Engineer: The target is a DUF177 domain-containing protein from Bacteroidota: MSGAREYVINYGSLPFGEHEFEFHINDAFFQRFENSLVQKGDIDVLVVVDKKELMMLLDFTMEGHVIVECDRCLEDLELPIESYEELIVKFGEKEETESEEVIVVSTKEYELDVSQFIYEYISLQIPMRNVHDEEENGQTCDPEILKTLEKLQPQQEETPPTDSRWDGLKGINLN

The starting minibinder is: NELARLARESERRREALIANPTLANYRAYLRAFRQFLRVVFKQGSAEDRRGVRPEMREYFRFRREYRELKEAEQQ

In silico complex, binder last:
């Protein structure tokens, strides 16, 4: 397991102004998260901390990819990850209002583990449906695997030809 | 407009860096591209965001080169 402090930023010792922190995300990173949506990836992360008197601004720039399971053929699908996210960290009491873009840390704290934020930002880039699609991602399902999967579902009437009476099928008028 | 101006500045710095890869030129490029990238993601279209992907990959490559050069000069 990666060291528990690998993604920790010690902001307490930082002078005011901008400071850069680089992290690399690999398969071991995802092992930290139980029931992760993703288990494999290769992502570079730049976190810039702009430390101010009463708060700090973090921006996260990420570039790389993850591997997910294709929803059609169940084989590996590479998804590019390119994103930019911002987080506002206020120094104060936990009673203040927090949001997805704003958190509050106690004035007694001096470090922040950013691994959970990075994981969540990566997860936001993963579509609800992931399929090999030459036009969308330049990848295609293995035709032999598709043939095999079709044979394993011979009892399923995908489109009951209920007949031509369903000319208006909702998907019929896509305009 | 601001996005176009930042793109041109980043490209100028990129060209200078390629011609003369000093620590100063790495810093100038890395700073300019980060400013450009911020505006792309805050104000750019979906097309702008997709179009910057190759440049983001290059940006991280140049960051690695800068780190290696800086370490080498510290002896």
């Amino acid at each position: 397991m990666s060291g528990a402090r690998e993604y920790v930023i010690n902001y307490g010792s930082l002078p005011f102004g901008e400071h850069e922190f680089e992290f690399h995300i690999n398969d071991a990173f995802f092992q930290r998260f139980e029931n992760s949506l993703v288990q494999k990836g290769d992502i570079d992360v730049l976190v810039v901390v702009d430390k101010k008197e009463l708060m700090m601004l973090l921006d996260f720039t990420m570039e790389g990819h993850v591997i997910v399971e294709c929803d059609r053929c169940l084989e590996d699908l590479e998804l590019p990850i390119e994103s930019y996210e911002e987080l506002i960290v206020k120094f104060g009491e936990k009673e203040e209002t927090e949001s997805e873009e704003v958190i509050v840390v106690s004035t007694k704290e001096y470090e922040l583990d950013v691994s959970q934020f990075i994981y969540e930002y990566i997860s936001l880039q993963i579509p609800m449906r992931n399929v090999h699609d030459e036009e969308e991602n330049g990848q295609t399902c293995d035709p032999e695997i598709l043939k095999t999967l079709e044979k394993l579902q011979p009892q399923q009437e995908e489109t009951p030809p209920t007949d031509s009476r369903w000319d208006g099928l909702k998907g019929i008028n896509l305009n | 407009n601001e996005l176009a101006r930042l793109a041109r500045e980043s490209e100028r710095r990129r060209e200078a860096l390629i011609a003369n890869p000093t620590l100063a030129n790495y810093r100038a490029y890395l700073r300019a591209f980060r400013q450009f990238l911020r505006v792309v993601f805050k104000q750019g279209s979906a097309e702008d965001r997709r179009g910057v992907r190759p440049e983001m990959r290059e940006y991280f490559r140049f960051r690695r080169e800068y780190r290696e050069l800086k370490e080498a000069e510290q002896q």

Analyst: Every structure and binding effect here is computed, not measured.

Engineer: The first round changes binder Arg64 to Phe. On helix 3, the arginine forms a salt bridge with target Asp44. Is this version a better binder than the start?

Analyst: No, it is predicted to be poorer, so the start remains the working design. The variant cannot be placed reliably on the target. A bulky, nonpolar ring may be unwelcome beside that carboxylate.

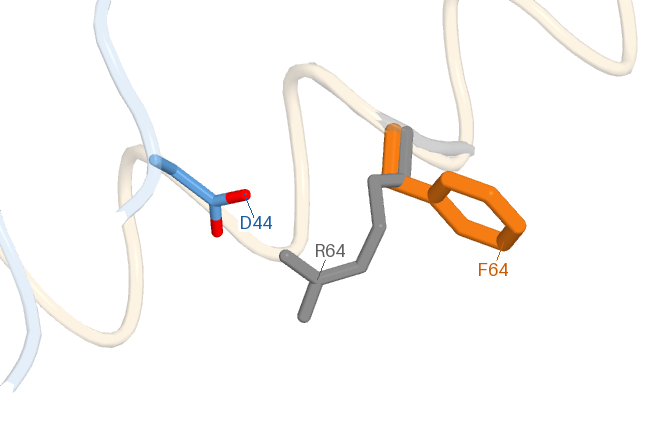
Arg64 to Phe near target Asp44, overlaid on the earlier pose, with the old side chain gray, the new one orange and target residues blue. Throughout, dashed lines are the polar contacts of just the one model drawn; the text follows the consensus of the predictions, so the two can differ.

Engineer: Binder Met56, on helix 3, rests against target Glu82. In which direction does Met56 to Ile shift affinity?

Analyst: Sharply upward in the prediction, and the edit is kept. Isoleucine touches target Ser83 as well as Glu82. Elsewhere, binder Leu37 meets target Tyr84, binder Arg57 settles against target Glu82, and binder Arg64 pairs with target Glu63. The stiffer, branched side chain probably seats the helices better against the target's strands.

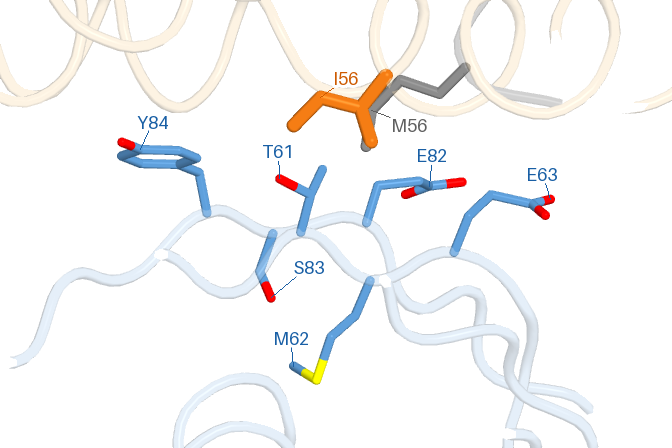
Met56 to Ile, with target Glu63, Glu82, Ser83 and Tyr84.

Engineer: Binder Arg67, further along helix 3, has a salt bridge to target Glu22. Does Arg67 to Lys improve, impair or maintain binding?

Analyst: It is expected to maintain binding, and the working design keeps arginine. Lysine makes the same bridge, which suggests that either positive side chain serves here.

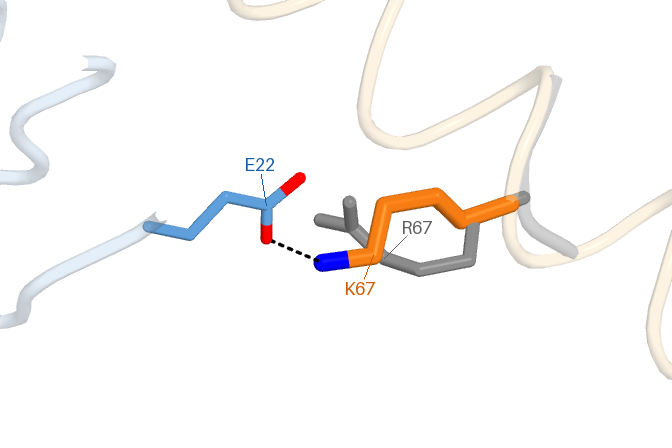
Arg67 to Lys beside target Glu22.

Engineer: This round combines Lys42 to Arg on binder helix 2 with Arg63 to Tyr on helix 3. The lysine only grazes target Glu86, while the arginine bridges to target Glu20 and Glu22 and lies against Leu46. Does the pair tighten or loosen the complex?

Analyst: It tightens the modelled complex, and both edits carry forward. Binder Arg42 forms a salt bridge with target Glu86. Binder Tyr63 covers target Glu20, Glu22 and Leu46, and hydrogen-bonds to Glu22. Binder Arg31 also gains a bridge to target Glu18, while binder Arg34 loses one to target Asp59. Arginine's reach and tyrosine's broad ring could each help, but neither edit can be credited alone.

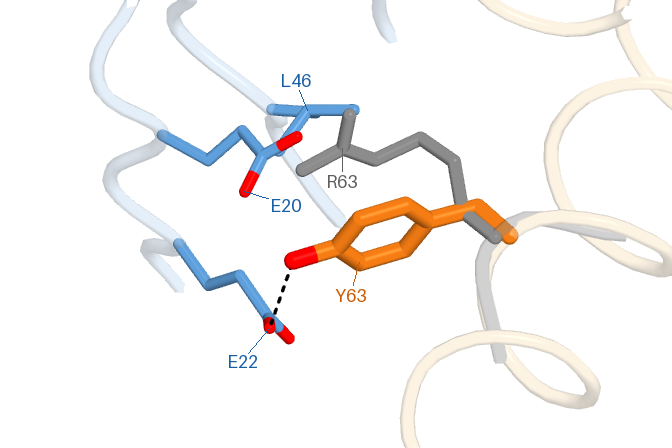
Arg63 to Tyr with target Glu20, Glu22 and Leu46, the old binder overlaid on the new pose.

Engineer: Binder Lys70, late in helix 3, just brushes target Glu20. Does Lys70 to Ile gain or lose affinity against the working design?

Analyst: It loses predicted affinity, so lysine stays. Isoleucine finds no lasting contact. Binder Arg31 loses its bridge to target Glu18, and binder Arg67 its packing against target Glu22. A positive charge may help near this acidic patch even without a steady partner.

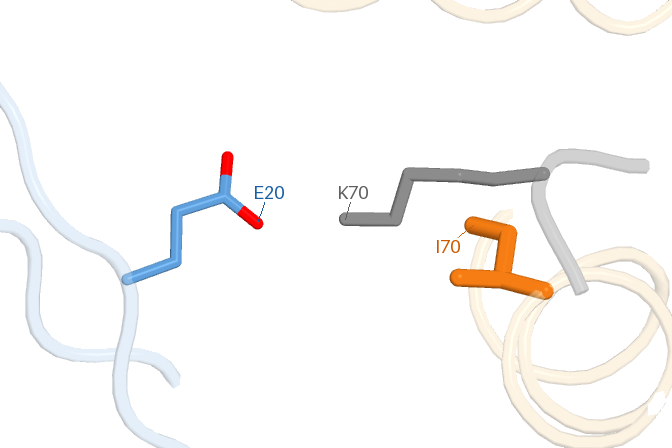
Lys70 to Ile near target Glu20.

Engineer: Next come binder Glu11 to Met and Ile56 to His. Glu11, on helix 1, has no stable hold on the target, while Ile56 touches target Glu82 and Ser83. Is this a better binder?

Analyst: No, it is predicted to be much poorer, and both edits are dropped. Binder Met11 makes no lasting contact either, and His56 turns to target Glu63. Nearby contacts rearrange, with binder Leu37 leaving target Tyr84 and binder Arg38 losing its bridge to target Asp59. The more polar histidine is the likelier cause, though the two edits are not separated.

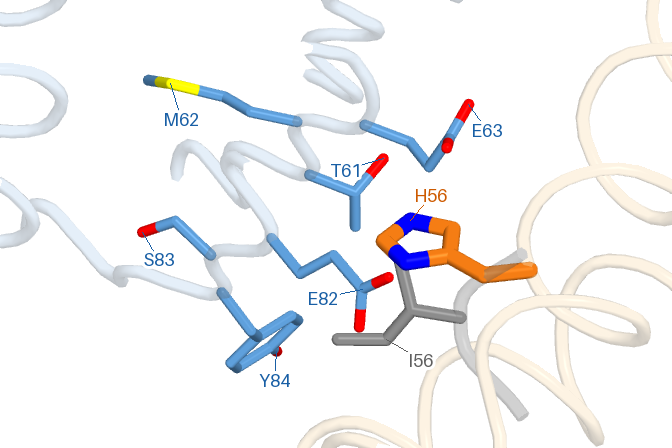
Ile56 to His, with target Glu63, Glu82 and Ser83.

Engineer: On binder helix 2, take Arg34 to Tyr with Phe36 to His. The arginine pairs with target Glu18 and touches Val48, and the phenylalanine has no regular target partner. Which way does affinity move?

Analyst: Downward, as computed, so neither is kept. Binder Tyr34 touches target Val48 and hydrogen-bonds to Asp59, but cannot replace the salt bridge. Binder Arg38 picks up target Glu18 and lets go of Glu86. The cost could come from the lost charge, or from histidine disturbing the binder's own packing.

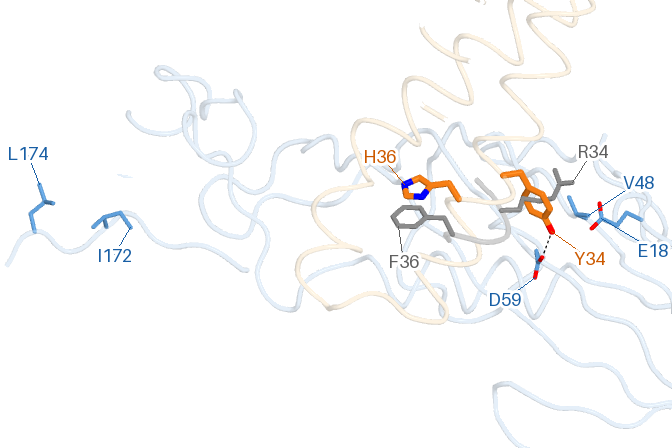
Arg34 to Tyr and Phe36 to His, with target Glu18, Val48 and Asp59.

Engineer: Binder Ile56 sits against target Glu82 and Ser83. Does Ile56 to Phe improve, impair or maintain binding?

Analyst: It maintains predicted binding, and isoleucine stays. The ring keeps both contacts and reaches target Thr61 and Glu63, but binder Arg57 loses target Glu82 and binder Arg64 its bridge to target Glu63. The extra packing may offset those losses.

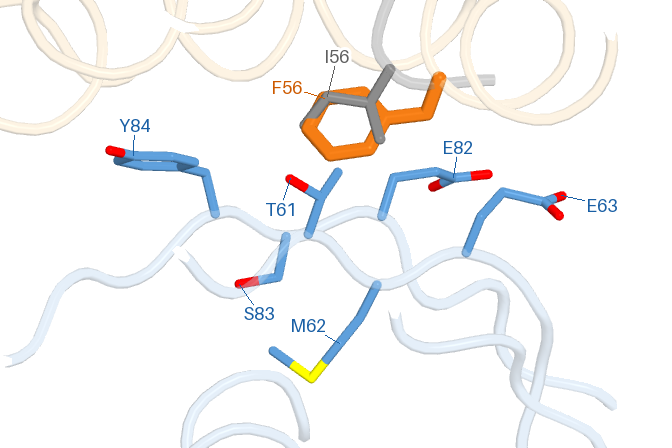
Ile56 to Phe among target Thr61, Glu63, Glu82 and Ser83.

Engineer: Binder Arg64 now bridges to target Asp44 and Glu63. Does Arg64 to Gln tighten or loosen the complex?

Analyst: Neither, as the modelled complex is about as tight, and arginine is retained. Glutamine has no consistent target contact, so those bridges appear dispensable. The earlier loss with phenylalanine therefore probably reflects its bulk or nonpolar character more than the missing charge.

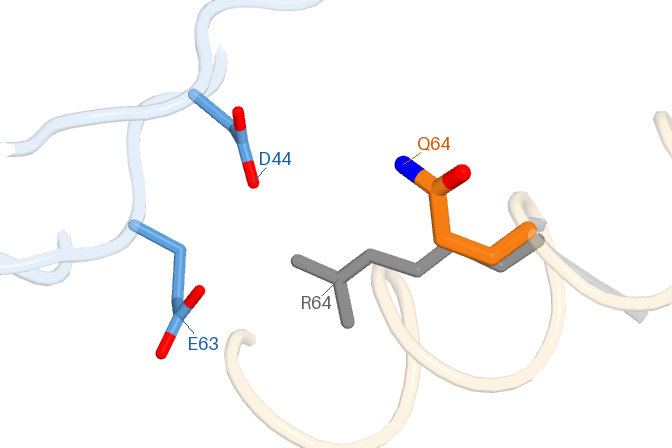
Arg64 to Gln beside target Asp44 and Glu63.

Engineer: Ile56 to Met restores the binder's original residue where isoleucine meets target Glu82 and Ser83. Does that gain or lose affinity?

Analyst: It loses a great deal of predicted affinity and is set aside. Methionine touches target Glu82 but not Ser83, and binder Phe60 loses contact with target Met62. Isoleucine and phenylalanine both reach target Ser83, whereas methionine and histidine do not, so nonpolar packing there seems to matter.

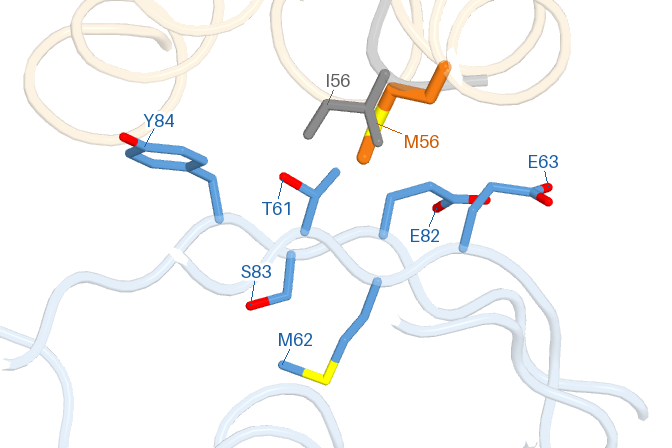
Ile56 to Met, with target Met62, Glu82 and Ser83.

Engineer: This round pairs binder Phe41 to Tyr with Tyr63 to Glu. Phe41, on helix 2, leans on target Tyr84 and Glu86. Tyr63 covers target Glu20, Glu22 and Leu46, with a hydrogen bond to Glu22. Is the result a better binder?

Analyst: No, it is computed to be far poorer, and the working design stands. No trustworthy pose emerges, so contacts cannot explain it. A glutamate facing target Glu20 and Glu22 would plausibly be repelled, but the new hydroxyl at binder position 41 may also contribute.

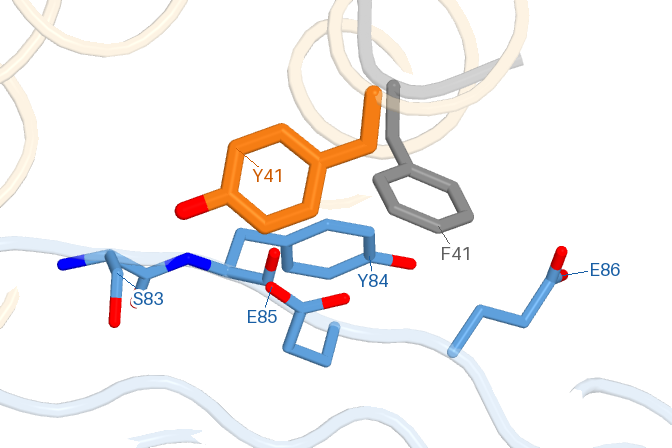
Phe41 to Tyr, overlaid on the earlier pose, near target Tyr84, Glu85 and Glu86.

Engineer: Binder Arg38, on helix 2, forms salt bridges with target Asp59 and Glu86. In which direction does Arg38 to Gln shift affinity?

Analyst: In neither, with predicted affinity about level, so arginine remains. Glutamine hydrogen-bonds to target Glu86, and binder Arg34 takes over the bridge to target Asp59. The neighbouring arginine seems to cover for the lost charge.

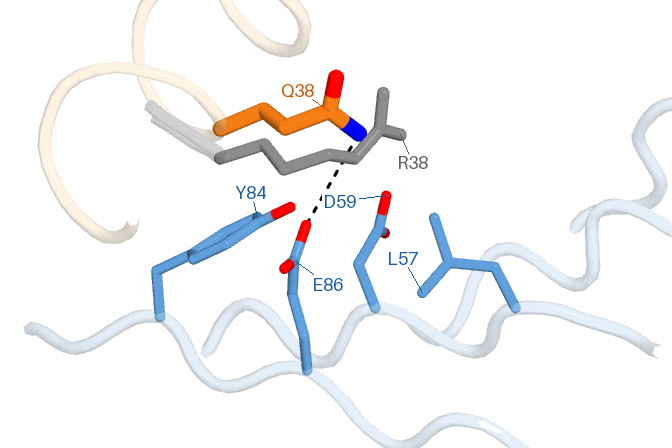
Arg38 to Gln, with target Asp59, Tyr84 and Glu86.

Engineer: Consider Phe60 to Ala with Arg64 to Lys, both on binder helix 3. The ring spans target Asp44 to Leu46 and Thr61 to Glu63, and the arginine pairs with target Asp44 and Glu63. Does the complex tighten or loosen?

Analyst: The modelled complex loosens greatly, and neither edit is adopted. The binder shifts, with its Ala60 touching only target Glu63, although its Lys64 still bridges to target Asp44. Since position 64 tolerates glutamine, losing the ring across the strands is the probable cause, though that edit is not tested alone.

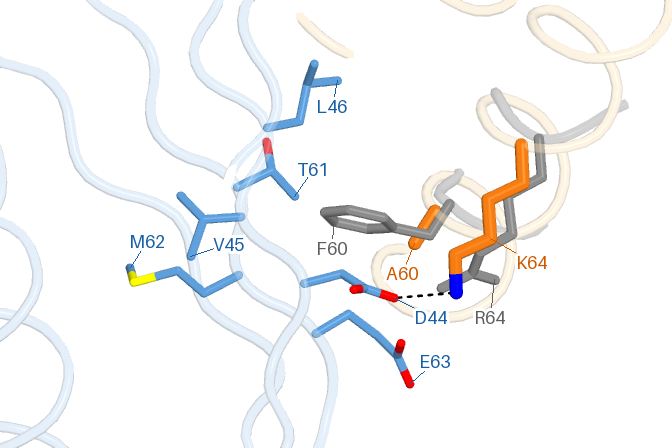
Phe60 to Ala and Arg64 to Lys, with target Asp44, Leu46, Thr61 and Glu63.

Engineer: Now take Leu37 to Phe on binder helix 2 and Ala46 to Arg on helix 3. The leucine touches target Tyr84, and the alanine has no persistent target contact. Is affinity gained or lost?

Analyst: A large loss is predicted, so both are discarded. The variant has no dependable placement to inspect. A larger ring might crowd target Tyr84, or the arginine might unsettle the binder's fold.

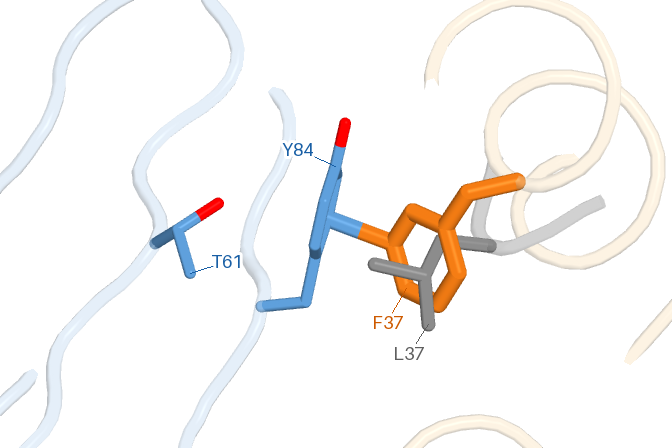
Leu37 to Phe near target Thr61 and Tyr84.

Engineer: Binder Phe41 lies against target Tyr84 and Glu86. Does Phe41 to Met make a better binder?

Analyst: No, a much poorer one in the prediction, and the edit is not kept. Its position on the target is uncertain. Methionine may give up the ring's flat packing surface without offering any new interaction in return.

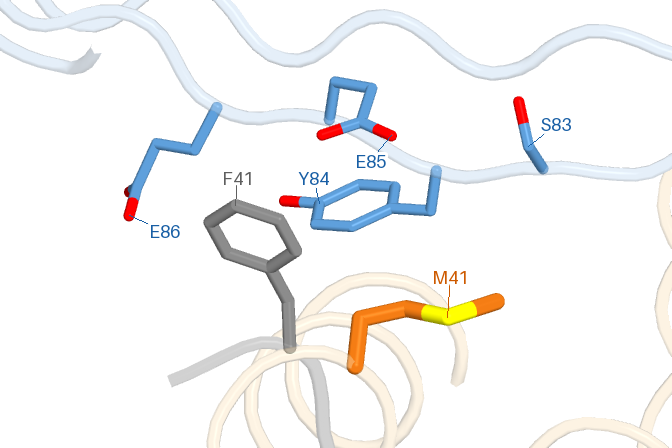
Phe41 to Met, with target Tyr84, Glu85 and Glu86.

Engineer: From that same ring against target Tyr84 and Glu86, which way does binder Phe41 to Lys move affinity?

Analyst: Upward, by the computation, and lysine joins the working design. It still lies against target Tyr84 and adds a salt bridge to Glu85. Its hydrocarbon stem probably preserves some packing, while its charged tip supplies an attraction that methionine cannot.

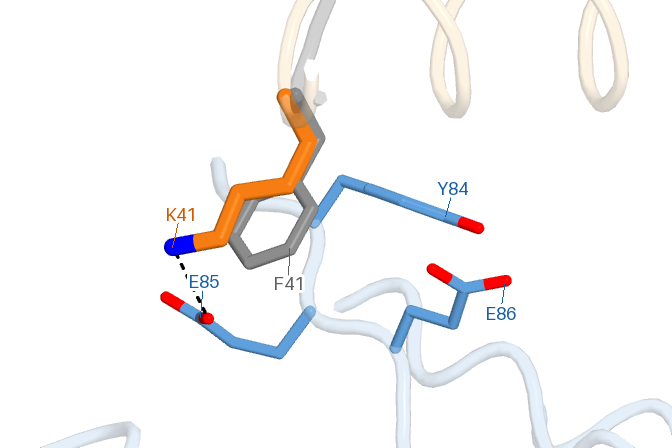
Phe41 to Lys beside target Tyr84, Glu85 and Glu86.

Engineer: Binder Arg31, on helix 2, has a salt bridge to target Glu18. Does Arg31 to Tyr improve, impair or maintain binding?

Analyst: It is expected to maintain binding, so arginine stays. Tyrosine rests against target Glu18, and binder Arg34 still pairs with that glutamate, which may make the lost bridge easy to spare.

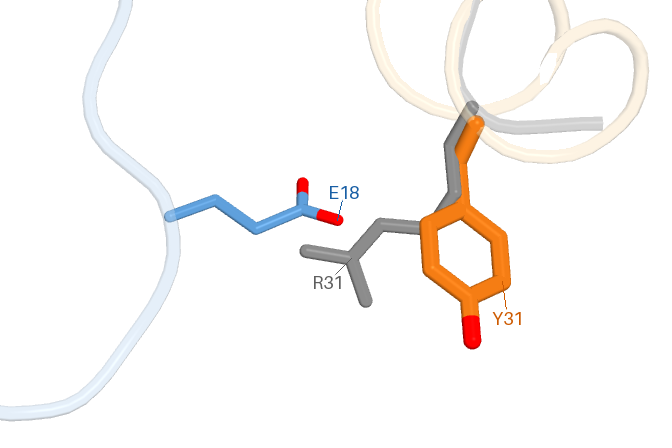
Arg31 to Tyr next to target Glu18.

Engineer: Which design comes out best overall?

Analyst: The one carrying Phe41 to Lys, Lys42 to Arg, Met56 to Ile and Arg63 to Tyr. It is predicted to bind far better than the start, with a confidently modelled interface.

Its sequence is: NELARLARESERRREALIANPTLANYRAYLRAFRQFLRVVKRQGSAEDRRGVRPEIREYFRFYREYRELKEAEQQ

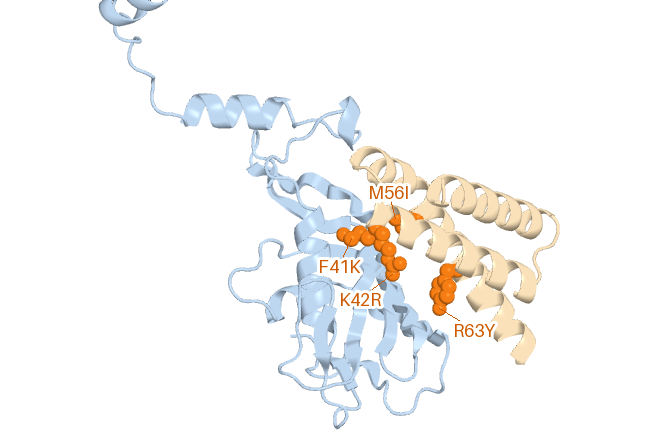
The final complex, with the target pale blue, the binder pale orange and side chains that differ from the start as orange spheres.

Engineer: What does this target want from a binder?

Analyst: The predictions favor helices that lay nonpolar and aromatic side chains across its strands, with positive charges facing the surrounding acidic residues. On binder helix 3, that means isoleucine or phenylalanine at 56 against target Glu82 and Ser83. It probably also means a large ring at 60 over target Leu46 and Thr61, and tyrosine at 63 by target Glu20 and Glu22, though both conclusions rest on paired edits. On helix 2, the favored design has leucine at 37 against target Tyr84, lysine at 41 reaching target Glu85, and arginine at 42 meeting target Glu86.

Some salt bridges look replaceable one at a time, since the binder tolerates tyrosine at 31 and glutamine at 38 or 64, and lysine serves at 67. The predictions disfavor methionine at binder positions 41 and 56, phenylalanine at 64 and isoleucine at 70. With less certainty, they also argue against histidine at 56, enlarging 37, shrinking 60, removing the charge at 34, or pointing an acid from 63 toward the target's glutamates.